The surface that this nanobody covered on subunit IIB of a PTS sugar transporter consisted of a small loop, the helix that followed it, and a neighbouring loop. It combined exposed hydrophobic side chains with polar groups available for hydrogen bonding. Every effect on binding described here came from scoring computed structures, and none from an experiment. Residues are numbered sequentially along each chain, without an antibody numbering scheme.

Target sequence: MKILVVCGNGLGSSFIVEMNVKKALGELGIEADVSHTDLATSKTEPADYYIGSQDIITNLDDGNRKIIPLVNLLNQQELKDALQKHIVTEG

Starting nanobody: QVQLQESGGGLVQAGGSLRLSCAASGSTSGINVRGWYRQAPGKQRELVAVIQEDLTKYADSVKGRFTISRDNAKNTVYLQMDSLRPEDTAVYYCNAERIQGGPAAYWGQGTQVTVSS

Co-folded model of the target and the binder:
Amino acid sequence: MKILVVCGNGLGSSFIVEMNVKKALGELGIEADVSHTDLATSKTEPADYYIGSQDIITNLDDGNRKIIPLVNLLNQQELKDALQKHIVTEG
Amino acid sequence: QVQLQESGGGLVQAGGSLRLSCAASGSTSGINVRGWYRQAPGKQRELVAVIQEDLTKYADSVKGRFTISRDNAKNTVYLQMDSLRPEDTAVYYCNAERIQGGPAAYWGQGTQVTVSS
């Protein structure tokens, strides 16, 4: 399973969000490969799930991608709740 | 408006140490992520280190030699650079990012670090 973190600017926050997603997956016991990219590259990079802020990630919602929108990318509980909902519950 | 001021750059011999500082001032509410980048002549700017709360990430080329840290009371981040090599020669830029509530990124003017062999 591949999860792609989509950030608008490709700066250091992209690495931080990726690390927070990996931490949340570990706490949920979910095995996945996590990487990050910018929005432009994400449109051509295949993944099982695309996670990011709602303003950014909705640009990838074309009916063929599974998106995981977040309000606060640094909120660990929101990350865990979203991952549980979209990967475990809705699968 | 956020202003970032770097200090601590200079000339140092290989194997030496420097400590960079980056003080943030202005409307710093909501600044979540702080980082250091560097740009060597003829190269693209690259991430050196980034910090958010207790989470840190380092470029592979500096891991084990550089340490990023933060003093929240002074609104300042530091980069402790040990075992410096000539290839660490670059302009070092500090960076601050707000991730929520109007995303923004702010940059310092840069400080030169020169490591002589």
């Amino acid at each position: 399973m591949k999860i792609l973190v989509v950030c608008g600017n490709g700066l250091g926050s992209s690495f931080i969000v990726e690390m927070n997603v990996k931490k949340a997956l570990g706490e949920l016991g979910i095995e996945a490969d996590v990487s990050h990219t910018d929005l432009a590259t994400s449109k051509t990079e295949p993944a099982d799930y695309y996670i990011g802020s709602q303003d950014i990630i909705t640009n990838l919602d074309d009916g063929n991608r599974k998106i995981i929108p977040l309000v606060n990318l640094l909120n660990q509980q929101e990350l865990k709740d979203a991952l549980q909902k979209h990967i475990v519950t809705e699968g | 408006q956020v202003q970032l001021q770097e200090s601590g750059g200079g000339l140092v011999q290989a194997g030496g140490s420097l400590r960079l500082s980056c003080a943030a001032s202005g409307s710093t509410s909501g600044i979540n992520v702080r980082g250091w980048y560097r740009q060597a002549p003829g190269k693209q700017r690259e991430l050196v280190a980034v910090i958010q709360e207790d989470l840190t990430k380092y470029a592979d080329s500096v891991k084990g030699r550089f340490t990023i840290s933060r003093d929240n009371a002074k609104n300042t981040v530091y980069l402790q650079m040990d075992s410096l090599r000539p290839e660490d020669t670059a302009v070092y830029y500090c960076n601050a990012e707000r991730i929520q509530g109007g995303p923004a990124a702010y940059w310092g003017q840069g400080t030169q670090v020169t490591v002589s062999s």

In the starting model, framework residues Tyr37, Leu47 and Trp107 covered the target's Leu11, Gly12 and Phe15. CDR2 lay along the target's helix, while CDR3 reached from the target's Asn9 and Ser13 across to Asn72, Leu73 and Leu74. Each round mutated the best nanobody so far, called the incumbent, and was compared with it.

The first round, Val50Lys + Leu55Ala, was predicted to be very harmful, and the variant could not be placed reliably on the target. In CDR2, Val50 had rested against the target's Gly12 and Ile16, and Leu55 against its Met19. Putting a charge into one nonpolar contact while shortening the other could plausibly have disrupted both.

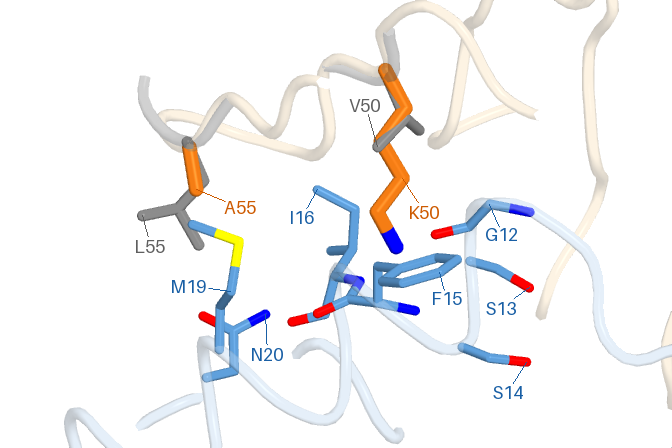
Val50Lys + Leu55Ala laid onto the earlier pose near target Gly12, Ile16 and Met19, with old side chains gray, new ones orange and target residues blue. Here and below, any dashes link polar atoms that lie close in one sampled model; some don't hold up in repeat predictions, and the text doesn't count them.

Gln100Asn + Gly101Tyr, in CDR3, was predicted to be neutral. The shorter amide retained its hydrogen bond to the target's Asn72 and added one to the backbone of Leu73, while Tyr101 reached the target's Val71. These extra contacts brought no clear gain, and the starting design remained the incumbent.

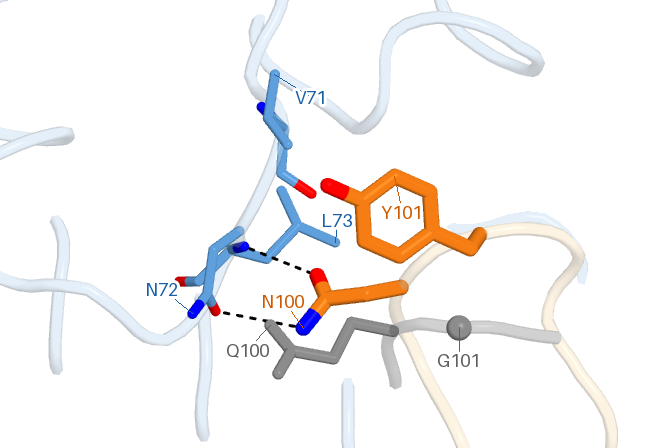
Gln100Asn + Gly101Tyr beside target Val71, Asn72 and Leu73.

With Asn32Asp + Gln52Lys + Gln100Leu, the modelled interface deteriorated sharply and the binding orientation became uncertain. Asn32 of CDR1 and Gln52 of CDR2 had both touched the target's Leu74, a poor neighbour for new charges. Leucine also could not supply the side-chain hydrogen bond from Gln100 to the target's Asn72. Any of these changes might have been responsible.

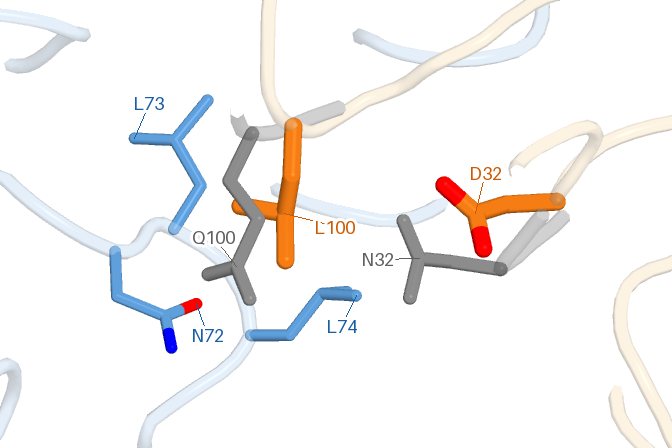
Gln100Leu and Asn32Asp near target Asn72, Leu73 and Leu74.

Ile51Leu + Glu97Tyr was predicted to bind far worse, with no trustworthy model of the complex. Ile51 had only grazed the target's Ile16, whereas Glu97 of CDR3 had hydrogen-bonded to the target's Asn9 and to both the side chain and backbone of Ser13. Exchanging that carboxylate for a bulky ring was the likelier cause.

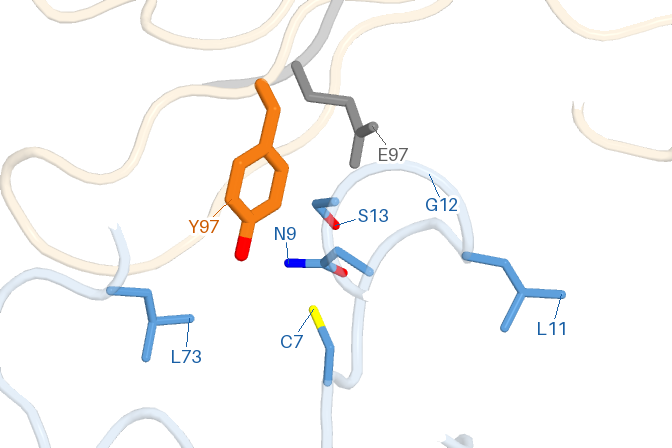
Glu97Tyr among target Asn9, Leu11, Gly12 and Ser13.

The next round, Thr56Ala + Glu97Met, was predicted to be strongly deleterious and again left the pose unresolved. Thr56 had made little contact with the target's Met19. Methionine resembles glutamate in reach but is a poor hydrogen-bond acceptor, which suggested that position 97 needed polar chemistry as well as a suitable size.

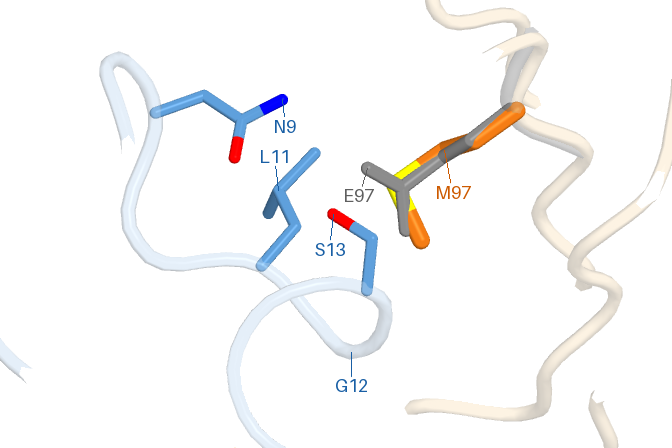
Glu97Met, laid onto the earlier pose, near target Asn9, Leu11 and Ser13.

For Val50Leu + Ile99Leu + Ala105Asn, the prediction was worse binding, without a dependable pose. Val50 had fitted against the target's Gly12 and Ile16, Ile99 against its Ser13, Leu73 and Leu74, and Ala105 had skimmed its Leu11. The leucines preserved hydrophobicity but changed the branching, so shape may have mattered, although the asparagine could also have contributed.

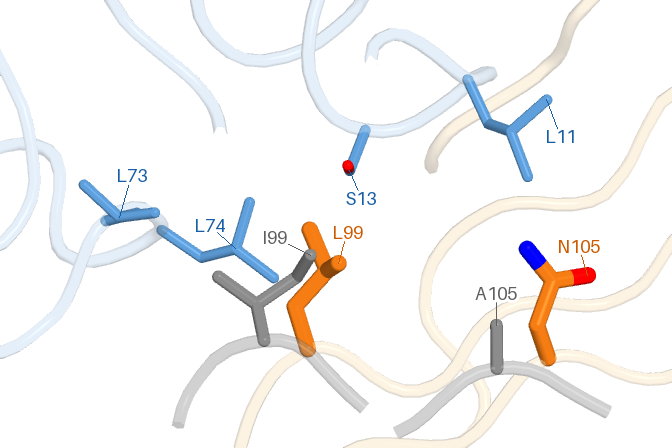
Ile99Leu and Ala105Asn with target Leu11, Ser13, Leu73 and Leu74.

Val50Ile + Gln52Trp + Ala105His was predicted to be severely harmful, and no convincing complex emerged. Each mutation enlarged a side chain: those at positions 50 and 52 beside the target's Ile16, and that at 105 near its Leu11. Crowding was a reasonable explanation, though it could not be assigned to one site.

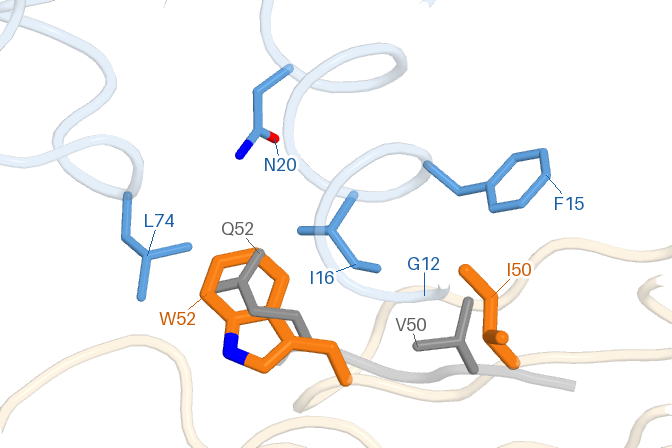
Gln52Trp and Val50Ile near target Gly12, Ile16 and Leu74.

Gln52Gly + Gly101Tyr was predicted to be beneficial and became the incumbent. Glycine gave up most of the contact that Gln52 had made with the target's Ile16 and Leu74. In exchange, the binder's Glu53 met target Leu74, its Leu55 met target Asn20, and Gln100 bonded to the backbone of target Leu73. Tyr101 lay against the target's Asp55 and hydrogen-bonded to it through its own backbone. Removing a side chain may have let the loops settle more closely.

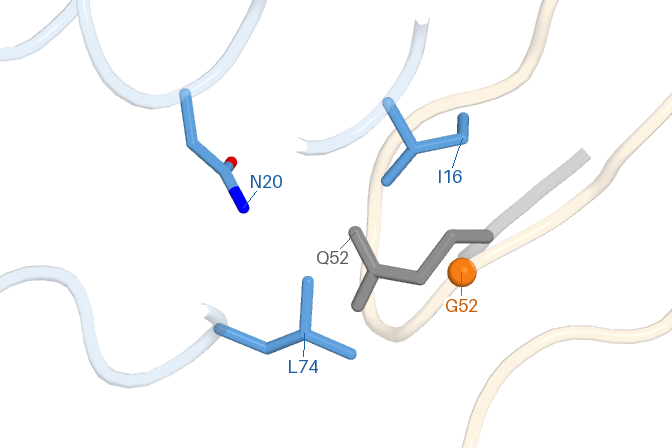
Gln52Gly near target Ile16, Asn20 and Leu74.

When Gln100Asn was made alone on this background, the modelled interface improved again, and the mutation was retained. Glutamine had been bonding to the backbone of the target's Val71 and Leu73. Asparagine kept the Leu73 bond, formed one to Asn72 and sat against Val71 and Asn72, so the shorter amide apparently suited this loop. The new incumbent differed from the neutral variant of the second round only by Gln52Gly, which showed that the glycine contributed to the predicted gain.

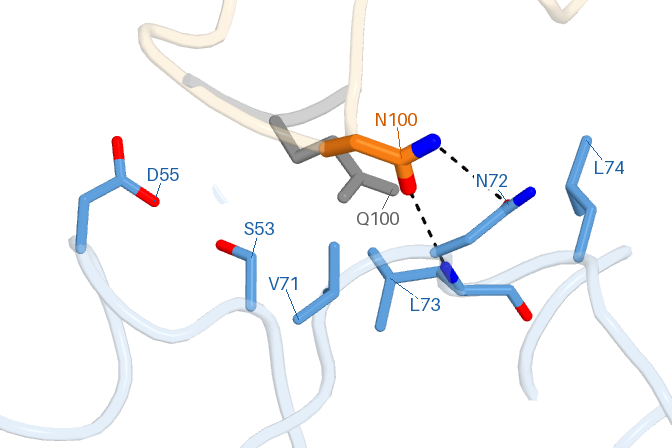
Gln100Asn beside target Val71, Asn72 and Leu73.

Tyr58Asp + Ala105Gln was predicted to bind worse. Position 58 in CDR2 made no persistent contact with the target in either form, while Gln105 lay more fully against the target's Leu11 than alanine had. The contacts did not explain the loss.

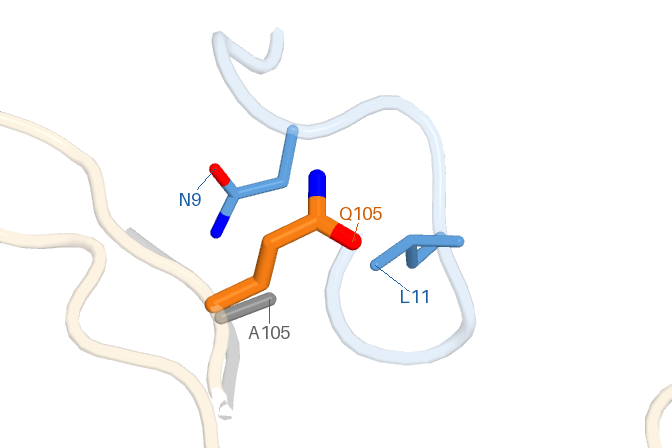
Ala105Gln near target Asn9 and Leu11.

Under Asn32Glu + Ile51Arg + Ala105Gln, the modelled interface deteriorated greatly and its arrangement became doubtful. Asn32 had touched the target's Leu74, whereas Ile51 and Ala105 had been marginal to the interface. A carboxylate beside that leucine could have been unfavorable, but the three effects were not separated.

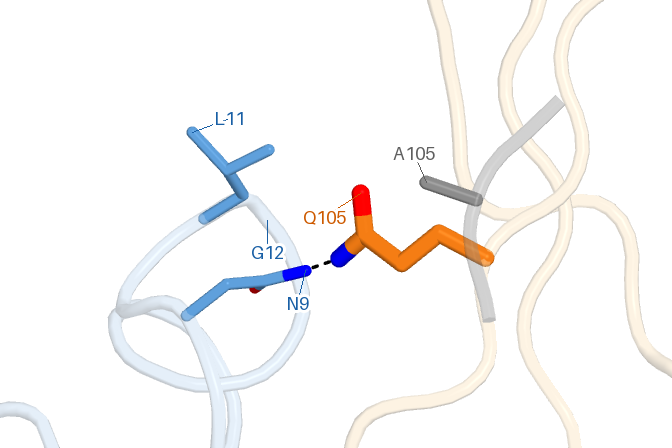
Ala105Gln with target Asn9, Leu11 and Gly12.

The single mutation Asn95Ser was predicted to be highly deleterious. Asn95, at the base of CDR3, had only brushed the target's Leu11, yet its replacement altered contacts along the loop. Arg98 lost its backbone bond to target Asn9, Glu97 its close fit to target Ser13, and Tyr101 its packing with target Asp55. New contacts from Ile99 to target Val17 and from Pro103 to target Asn9 did not compensate. Asn95 therefore seemed to help hold CDR3 in shape.

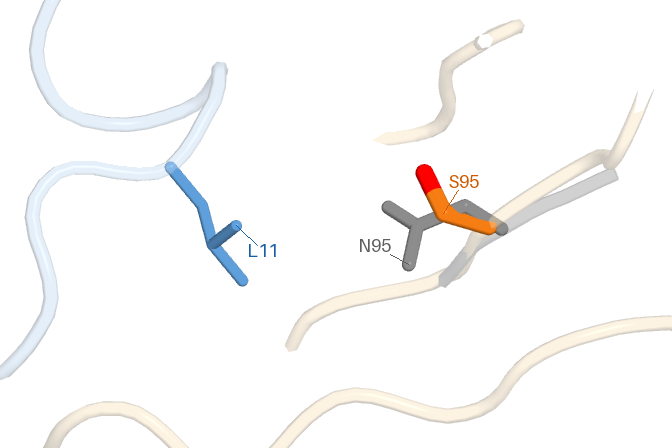
Asn95Ser near target Leu11.

Lys57Arg + Asn95Thr was predicted to be harmful. Arginine preserved the contacts of CDR2's Lys57 with the target's Phe15 and Met19, and Leu55 gained contact with the target's Ile16. Threonine, like serine, lost the light touch on target Leu11. The preceding round made position 95 the stronger suspect.

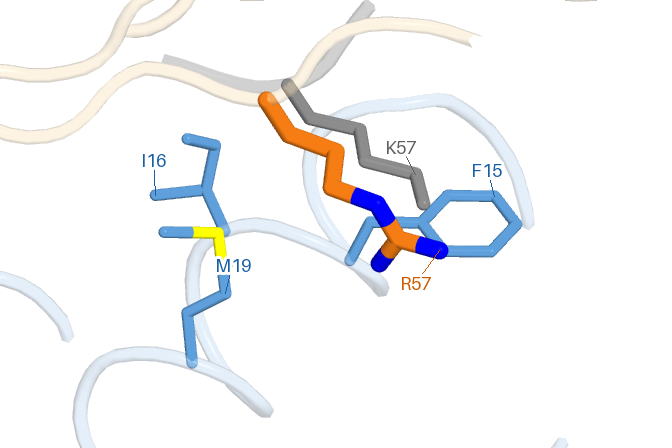
Lys57Arg beside target Phe15, Ile16 and Met19.

Gly30Asp + Ile51Arg + Glu53Gly was predicted to be helpful, and all three mutations were carried forward. Asp30 in CDR1 stayed clear of the target, and Arg51, like isoleucine, scarcely reached its Ile16. Gly53 largely withdrew from the target's Leu74, as did Asn32, and Ile99 lost contact with target Ser13, while Leu55 gained target Ile16. Removing a charge beside Leu74 may have helped, but the contacts gave no clear explanation and no mutation could be credited individually.

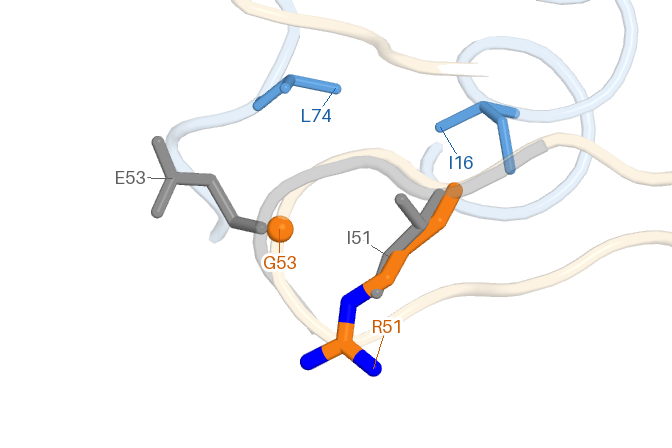
Glu53Gly and Ile51Arg near target Ile16 and Leu74.

Much worse binding was predicted for Lys57Gly + Ala105Val. Glycine left little contact with the target's Phe15, whose ring the long lysine side chain had covered. Val105 pressed more closely on the target's Asn9 and Leu11, and Val50 and Ile99 gained contacts with target Phe15 and Ser13, respectively. The loss could have reflected reduced cover of the ring, crowding at position 105, or both.

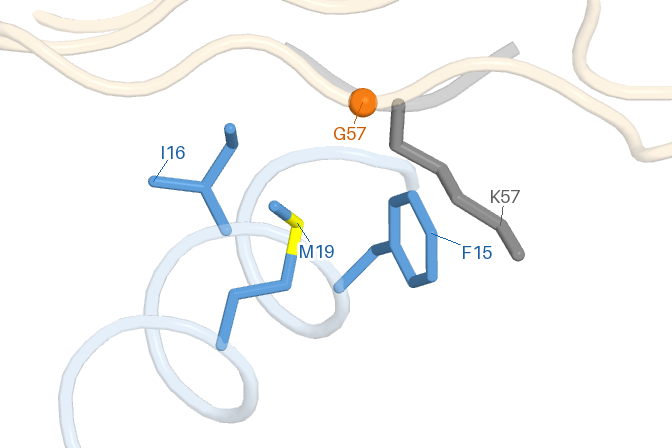
Lys57Gly beside target Phe15, Ile16 and Met19.

After Gly52Tyr + Asn100Gln, the modelled interface deteriorated markedly. Tyrosine filled the space by the target's Ile16 and Leu74, but glutamine lost the hydrogen bonds to its Asn72 and Leu73. CDR3 also lost the contacts of Ile99, Gly102 and Pro103 with target Leu73, Asp55 and Gly8, respectively. The result agreed with the earlier preference for glycine at 52 and the shorter amide at 100.

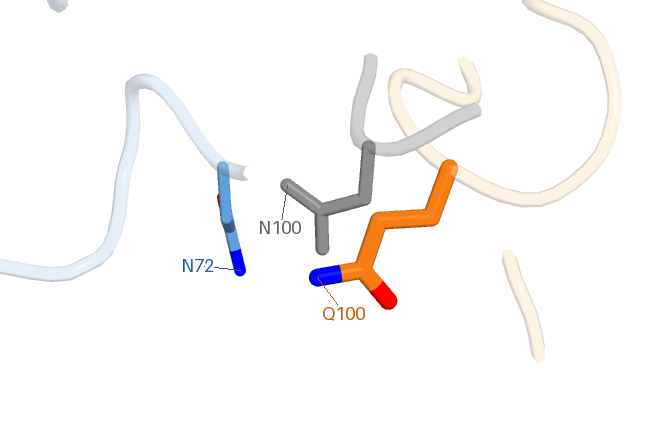
Asn100Gln near target Asn72, with the old binder laid onto the new pose.

Tyr101Arg + Ala104Ile + Ala105Leu was predicted to be very harmful. Arginine, despite its opposite charge, engaged the target's Asp55 only faintly, as tyrosine had in this incumbent. Leu105 made fuller contact with the target's Asn9 and Leu11, but the backbone bonds from positions 98 and 104 to Asn9 disappeared, along with Glu97's contact with Leu11. The larger side chains may have pushed CDR3 out of position.

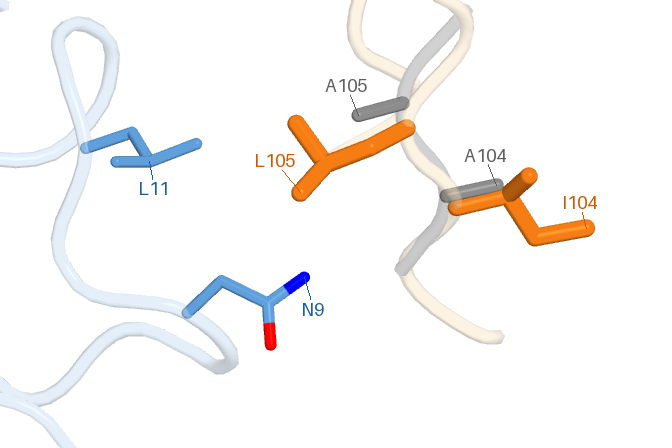
Ala105Leu and Ala104Ile near target Asn9 and Leu11.

Glu97Tyr + Tyr101Phe + Gly102Ser was predicted to bind far worse. Tyr97 still touched the target's Ser13 but reproduced none of glutamate's hydrogen bonds. Phe101 remained marginal, and Ser102 exchanged a backbone bond to target Asp55 for contact with target Ile56. Arg98 and Ala104 also lost their backbone bonds to target Asn9, and Pro103 left target Gly8, suggesting that the polar network had come apart.

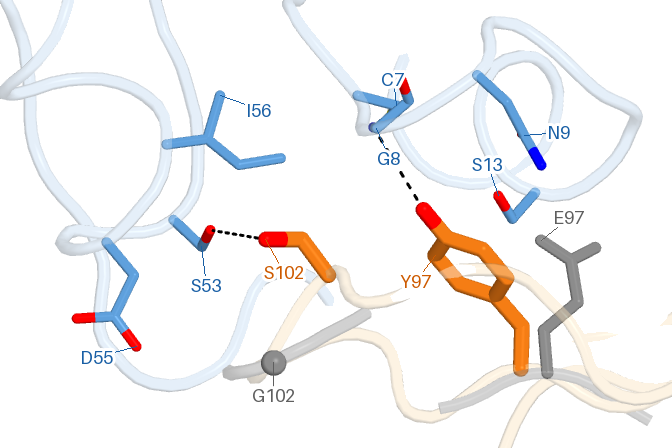
Glu97Tyr and Gly102Ser with target Asn9, Ser13, Asp55 and Ile56.

The best design overall thus carried Gly30Asp + Ile51Arg + Gln52Gly + Glu53Gly + Gln100Asn + Gly101Tyr. It was predicted to bind far better than the starting nanobody, and its interface was modelled with confidence.

Final nanobody: QVQLQESGGGLVQAGGSLRLSCAASGSTSDINVRGWYRQAPGKQRELVAVRGGDLTKYADSVKGRFTISRDNAKNTVYLQMDSLRPEDTAVYYCNAERINYGPAAYWGQGTQVTVSS

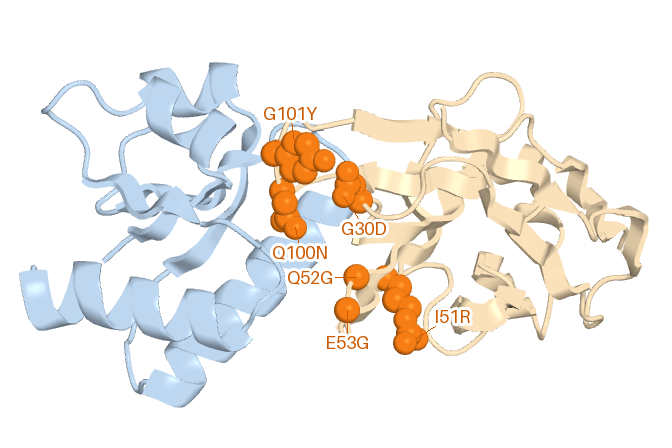
The final complex, with the target pale blue, the binder pale orange and the side chains that differ from the start as orange spheres.

The predictions favored a binder that met the target's polar groups precisely. Glu97 supplied a carboxylate for target Asn9 and Ser13, and Asn100 a short amide for target Asn72 and the Leu73 backbone. The backbones of Arg98 and Ala104 bonded to target Asn9, and that of Gly102 to target Asp55. Asn95 appeared to support this arrangement despite scarcely touching the target.

Around these bonds, the favored design provided nonpolar cover. Tyr37 and Trp107 covered target Leu11, Leu47 and the long chain of Lys57 covered target Phe15, and Val50 and Leu55 met target Ile16, with Leu55 extending to Met19 and Asn20. Ile99 lay against the target's Leu73 and Leu74, while glycine suited position 52.

The predictions argued against replacing Glu97 or Asn95, removing the side chain at 57, or enlarging positions 50, 52, 104 and 105. Most of these warnings came from combined mutations and were less certain than the result for Asn95Ser. Added bulk repeatedly made new contacts without improving predicted binding, and the models favored small side chains wherever CDR3 needed room to form its hydrogen bonds.